Biochemist: The target is the RNA polymerase sigma factor SigL: MPLDEDVVAAIYRDHGTALKRFVLSCTSDAHQADDVVQETILKVWQHAPQITGSLRSYLFRTARNVIIDNYRKSQRRPSESGEQDLPDHPATERVDELLNRVLMEEALLRLSREHRQVLVALHYQRFTVSEAALQLNIPAGTVKSRAFYAVKALRTILDEMEVER

The starting minibinder is: MRERRRRRIERLVRRLEERIEEAREALERGALSEEMVSAFARAFFDLLFNSGPSDDPEVARVLYRGGWLFIDLYEAQFR

Co-folded model of the target and the binder:
């Protein structure tokens, strides 16, 4: 598939909001966040013919790498004293923790409405199976099976996003 | 509001950590109950829906562990 401005616009349209939200969580500077998103999309565009897994997961991982690279640049002392690179930064752990949270939240949002509703009814609204059945207007047996398939779908979505355990 | 929110989130983190430990230990012993899964899941979703990315990094760490455990407990319950 040829890479051009239409492909870049499609990536931006389909993933831009979620990507920007993640980046803002890490950077908190809206101008810098726009720059990170643009650099991320450009890098993914350059590698798009080679991506065999989830495009969305590749986008988020690329953004993570851009953010960490930018953080490392901002932490370098301009001393020119020849200090060695410091690969273990506390901020890199924080970015990875935020990535994992965002990916979990994104996976929940990618559930079908029906799958998400049953998990929320049972586990956030604290309805019993019978109460959830009434609230959702479905048979009680369907509540349990739908909850099982909702969690199965959640695992599939996390696998597609290549979220590691 | 900052102080009250922070204390609430800290309580939710502690609750989820306690439920993670309880459920993980029970899973290892083969003694997992529906009540344990339910209590764990409530703690997980309570923290998830009442916290955000700007909160303490520990929140994100606990939610990540909790999310995967939620899946594992559900699958174990329905085998």
């Amino acid at each position: 598939m040829p890479l051009d401005e239409d492909v870049v616009a499609a990536i931006y349209r389909d993933h831009g909001t979620a990507l920007k939200r993640f980046v803002l969580s890490c950077t908190s500077d809206a101008h810098q966040a726009d720059d990170v998103v643009q650099e991320t999309i450009l890098k993914v565009w350059q590698h798009a013919p080679q991506i065999t897994g989830s495009l969305r997961s590749y986008l988020f991982r690329t953004a993570r790498n851009v953010i960490i690279d930018n953080y490392r640049k901002s932490q370098r002392r301009p001393s020119e004293s020849g200090e060695q690179d410091l690969p273990d930064h506390p901020a890199t752990e924080r970015v990875d923790e935020l990535l994992n949270r965002v990916l979990m939240e994104e996976a929940l949002l990618r559930l079908s409405r029906e799958h998400r509703q049953v998990l929320v009814a049972l586990h956030y609204q604290r309805f019993t199976v019978s109460e959830a059945a009434l609230q959702l207007n479905i048979p009680a047996g369907t509540v349990k099976s739908r909850a099982f398939y909702a969690v199965k779908a959640l695992r599939t979505i996390l696998d597609e996003m290549e979220v590691e355990r | 509001m900052r102080e009250r929110r922070r204390r609430r989130i800290e309580r939710l983190v502690r609750r989820l950590e306690e439920r993670i430990e309880e459920a993980r230990e029970a899973l290892e012993r083969g003694a997992l109950s529906e009540e344990m899964v339910s209590a764990f899941a409530r703690a997980f979703f309570d923290l998830l829906f009442n916290s955000g990315p700007s909160d303490d990094p520990e929140v994100a760490r606990v939610l990540y562990r909790g999310g995967w455990l939620f899946i594992d407990l559900y699958e174990a319950q329905f085998r």

Structural biologist: All structures and mutation effects here are computed predictions, not measurements.

Biochemist: What does the binder mutation D55S do?

Structural biologist: D55 sits in a loop with no consistent target partner. Predicted affinity falls. Serine only grazes the target, while binder D46 loses its salt bridge to target R126, which may explain the cost.

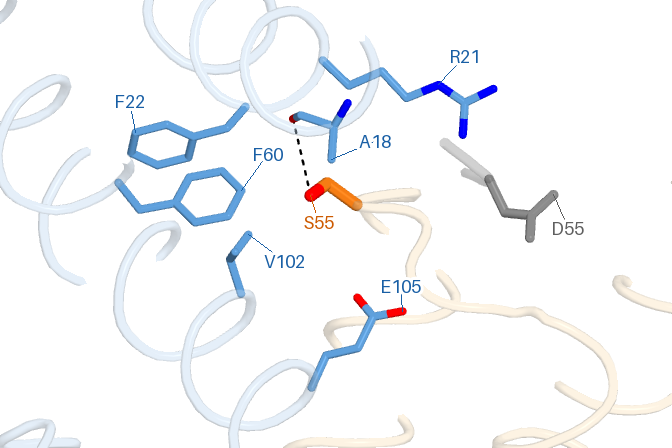
D55S near target R21, F60 and E105, with the old side chain overlaid in gray, the new one orange and target residues blue. The close-ups each come from a single predicted structure, whose polar contacts are dashed; some don't hold up in repeat predictions, and the text doesn't count them.

Biochemist: And L48F, in helix 2?

Structural biologist: L48 brushes target R101, E105 and L108. The mutation is predicted to be neutral and is not kept. The ring rests against E105 and L108, apparently fitting without adding much.

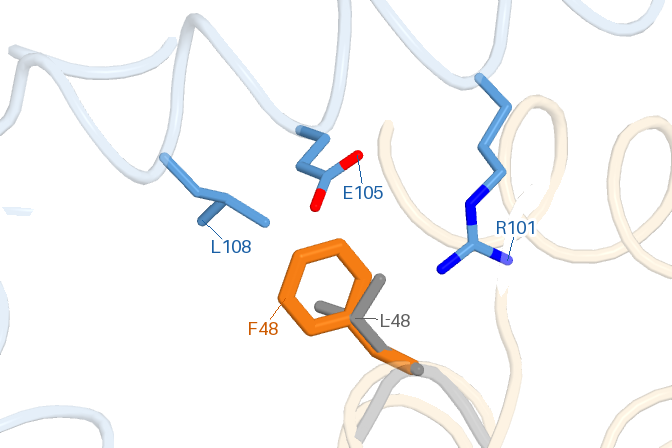
L48F beside target R101, E105 and L108.

Biochemist: What about F45Y, in the same helix?

Structural biologist: F45 lies against target H123 and Y124. Predicted affinity is far lower, and the binder cannot be placed reliably. The added hydroxyl may be costly to bury.

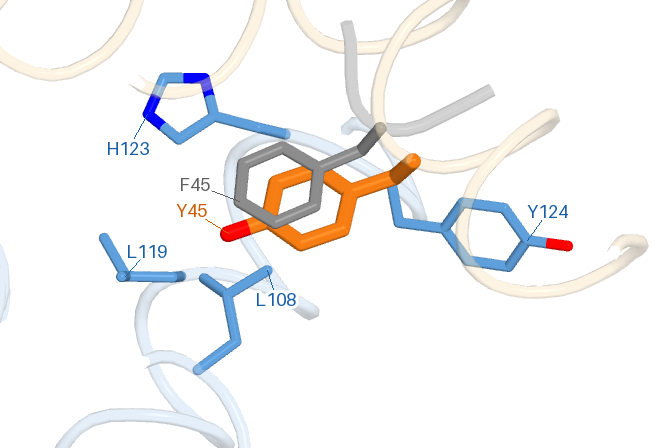
F45Y with target L108, L119, H123 and Y124.

Biochemist: How does R61P fare in helix 3?

Structural biologist: R61 forms a salt bridge with target E97. The predicted effect is negative. Proline touches target R101 instead, and the bridge from binder D72 to target R155 also disappears. Lost charge pairing and helix strain are plausible causes.

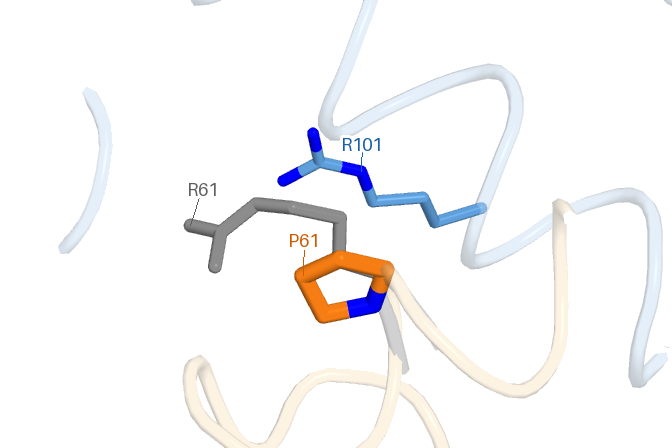
R61P by target R101, with the old binder overlaid on the new pose.

Biochemist: Further along that helix, F70N?

Structural biologist: F70 nestles among target L119, H123 and V151. By the model, this variant is far less likely to bind, and no dependable pose emerges. A small polar amide probably cannot cover that largely hydrophobic patch.

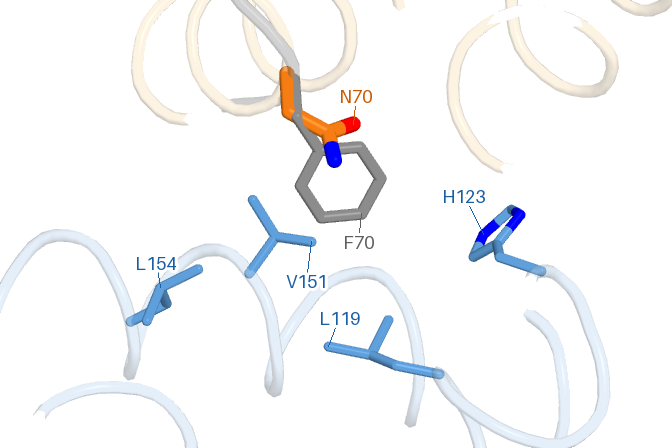
F70N laid onto the earlier pose, with target L119, H123, V151 and L154.

Biochemist: Suppose F45I, D46Y and Y74V come together.

Structural biologist: F45 contacts target H123 and Y124, and D46 pairs with R126. Binder Y74, in helix 3, hydrogen-bonds to target H123 and touches A147, F148 and V151. Predicted affinity is about unchanged, so the starting design stays. The binder shifts, putting I45 on target L119 and V120, Y46 on Y124, and V74 on V151. New hydrogen bonds from binder S38 and R42 may offset the losses.

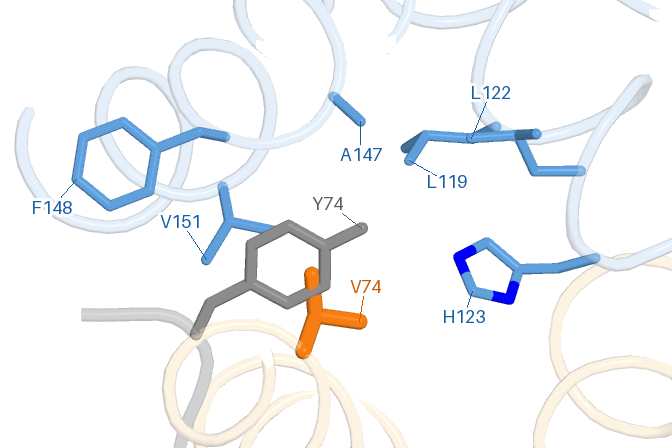
Y74V with target residues including H123, A147, F148 and V151.

Biochemist: And Y74F alone?

Structural biologist: That removes the hydroxyl that bonds to target H123. Predicted affinity is lower. The ring still touches H123 but leaves A147, F148 and V151, suggesting that the hydrogen bond helps seat it.

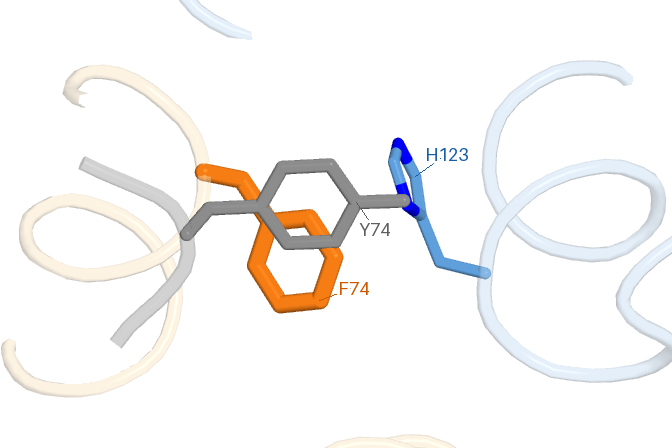
Y74F by target H123, with the old binder overlaid on the new pose.

Biochemist: What about the same substitution earlier in helix 3, Y64F?

Structural biologist: Y64 lies against target N100, V163 and R165 and hydrogen-bonds to the backbone of E164 and R165. Predicted affinity rises, making this the best design so far. Phenylalanine gives up those bonds but adds packing with target M104 and E164. Perhaps the bonds do not repay the cost of stripping water from the hydroxyl.

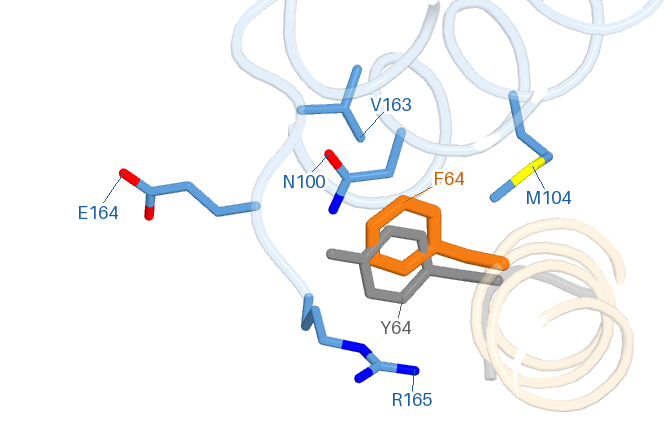
Y64F among target N100, M104, V163, E164 and R165.

Biochemist: With F64 in place, what does R42K do?

Structural biologist: R42, in helix 2, leans on target R126 despite their like charges. The predicted effect is neutral, and arginine stays. Lysine touches target Y124 and R126, and its backbone bonds to that of H123. Contacts elsewhere come and go, and any repulsion presumably persists.

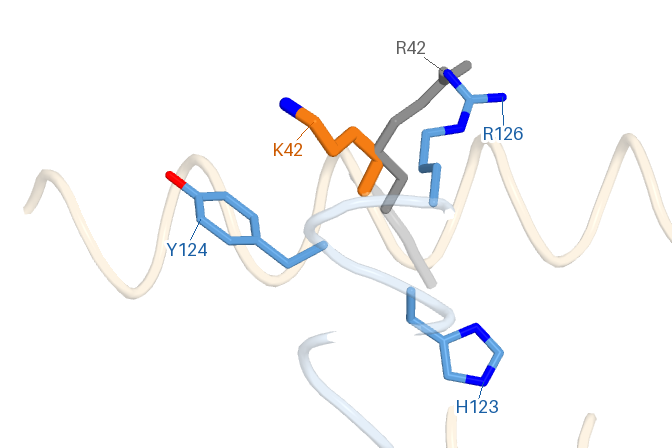
R42K beside target H123, Y124 and R126.

Biochemist: And L12A, in helix 1?

Structural biologist: L12 makes no lasting contact with the target. Predicted affinity hardly moves, so the mutation is dropped. Alanine makes none either, consistent with a position outside the interface.

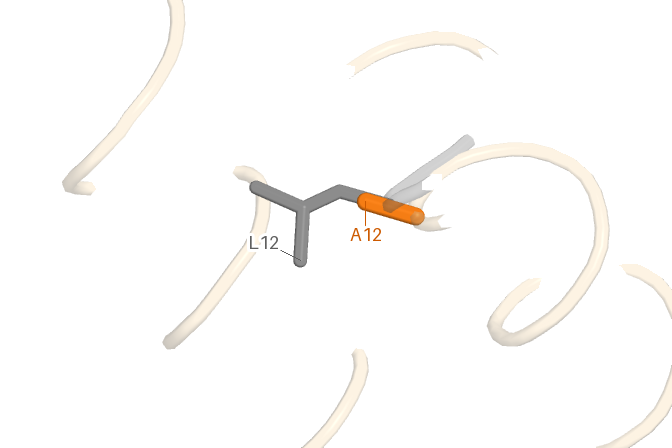
L12A, with no target residue near enough to draw.

Biochemist: How does L48F behave alongside F64?

Structural biologist: Here L48 has a backbone hydrogen bond with target R101. The mutation is again predicted to be neutral, and leucine stays. The ring meets target E105 and L108 while the bond is lost, possibly an even trade.

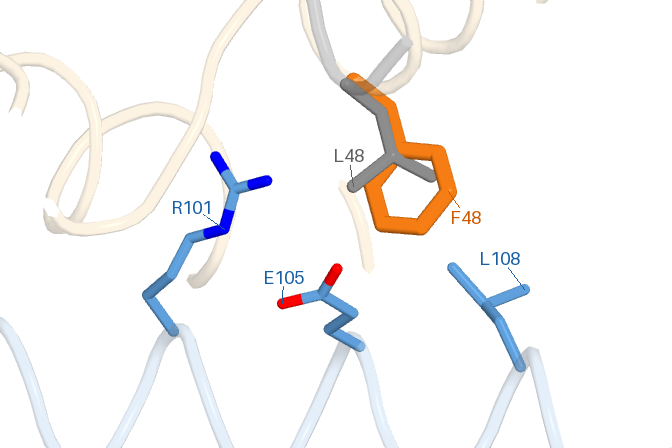
L48F with target R101, E105 and L108.

Biochemist: What happens with N50D, G52R and D55S together?

Structural biologist: N50, in helix 2, only skims target Y124. In the loop, G52 grazes target R101 and D55 has no regular partner. Predicted affinity is higher, and all three enter the best design so far. D50 hydrogen-bonds to target Y124, R52 brushes R101 and E105, and S55 rests on target S25, although backbone bonds with R101 are lost. Aspartate is a good acceptor for a tyrosine hydroxyl, but no single mutation can take the credit, and D55S alone is predicted to be deleterious in the starting design.

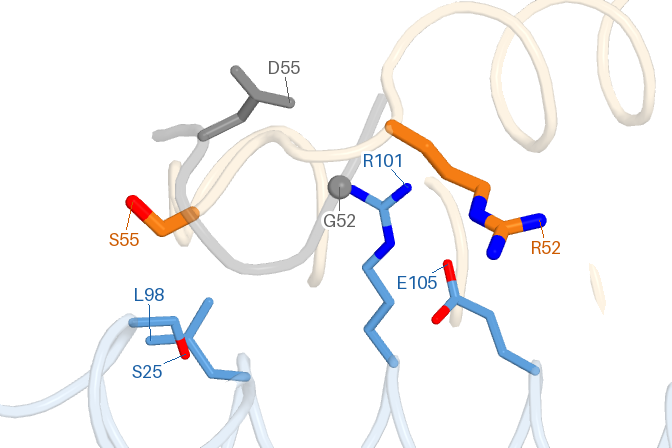
G52R and D55S with target S25, L98, R101 and E105.

Biochemist: From there, how about R61N, F64Y and F78Y?

Structural biologist: Along helix 3, R61 pairs with target E97, F64 sits by M104 and V163, and F78 touches F148. Predicted affinity falls sharply. N61 hardly reaches E97, Y64 bonds to the target backbone but loses M104, and Y78 still meets F148. The missing salt bridge and restored hydroxyl at 64 are likely contributors, though their effects are not separated.

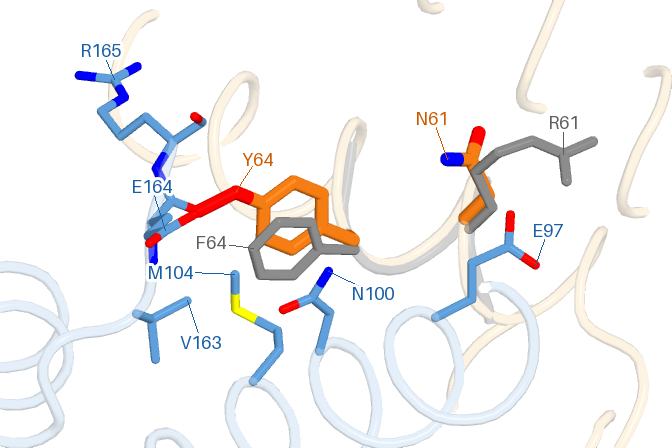
F64Y and R61N with target residues including E97, M104 and E164.

Biochemist: And I71Q, D72Q and E75W, also in helix 3?

Structural biologist: I71 fits against target V151, L154 and R155. Both acids form salt bridges with R155, and D72 also with target R165. The predicted effect is strongly negative. The binder adopts a different pose, with Q71 and W75 on target F148 and Q72 disengaged. Removing a hydrophobic anchor along with the neighboring charges probably undoes the original fit.

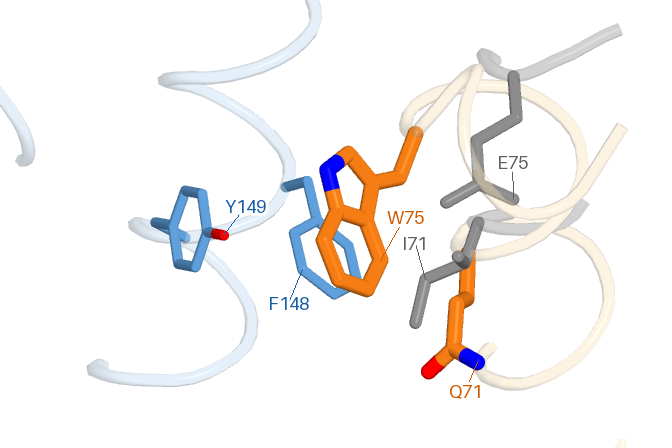
I71Q and E75W near target F148 and Y149, with the old binder overlaid on the new pose.

Biochemist: What of F45Y, S54W and F64S?

Structural biologist: F45 now contacts target L119, H123 and Y124, S54 in the loop grazes target R101, and F64 covers the patch around M104. The model makes this variant much less likely to bind. Without a trustworthy pose, contacts cannot say why. F45Y alone has a large predicted cost in the starting design, and losing the ring at 64 may add to it.

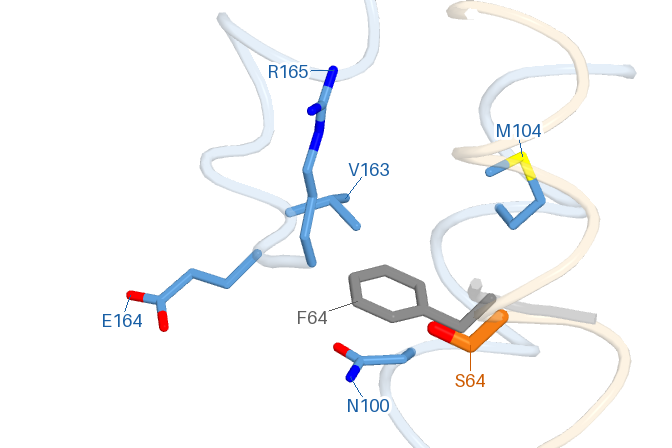
F64S with target N100, M104, V163, E164 and R165.

Biochemist: And D72P?

Structural biologist: D72 pairs with target R155 and R165. The mutation is predicted to be highly deleterious. Proline has no stable target contact, binder F70 loses target L119 and H123, and I71 loses L154. Besides removing the charge, proline probably distorts helix 3.

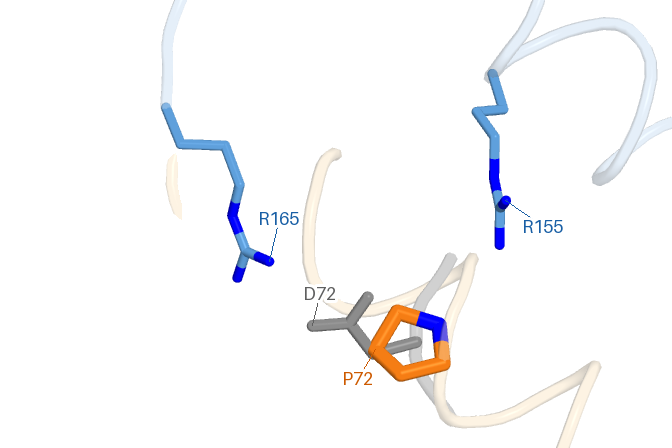
D72P near target R155 and R165.

Biochemist: Which design is best overall?

Structural biologist: The one carrying N50D, G52R, D55S and Y64F, with a confidently modelled interface and far higher predicted affinity than the start: MRERRRRRIERLVRRLEERIEEAREALERGALSEEMVSAFARAFFDLLFDSRPSSDPEVARVLFRGGWLFIDLYEAQFR

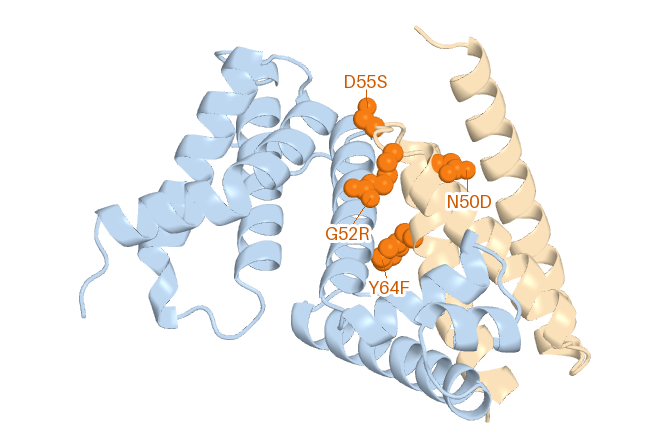
The final complex, with the target pale blue, the binder pale orange and the mutated side chains as orange spheres.

Biochemist: So what does this target want from a binder?

Structural biologist: The predictions favor a hydrophobic face on helices 2 and 3. Binder F45 and F70 cover target L119 and H123, I71 meets V151 and L154, and position 64 prefers phenylalanine to tyrosine beside M104. At 74 the preference reverses, apparently because the hydroxyl engages target H123. Smaller hydrophobic residues at 45 and 74 are tolerated together with D46Y, in a shifted pose.

Around that face, the favored design matches charges: binder R61 with target E97, D46 with R126, and D72 and E75 with R155. It also carries D50, R52 and S55, which are supported only as a set. The substitutions tried at 12, 42 and 48 make little difference. The predictions argue against tyrosine at 45, asparagine at 70, proline at 61 or 72, and giving up I71 together with its neighboring acids.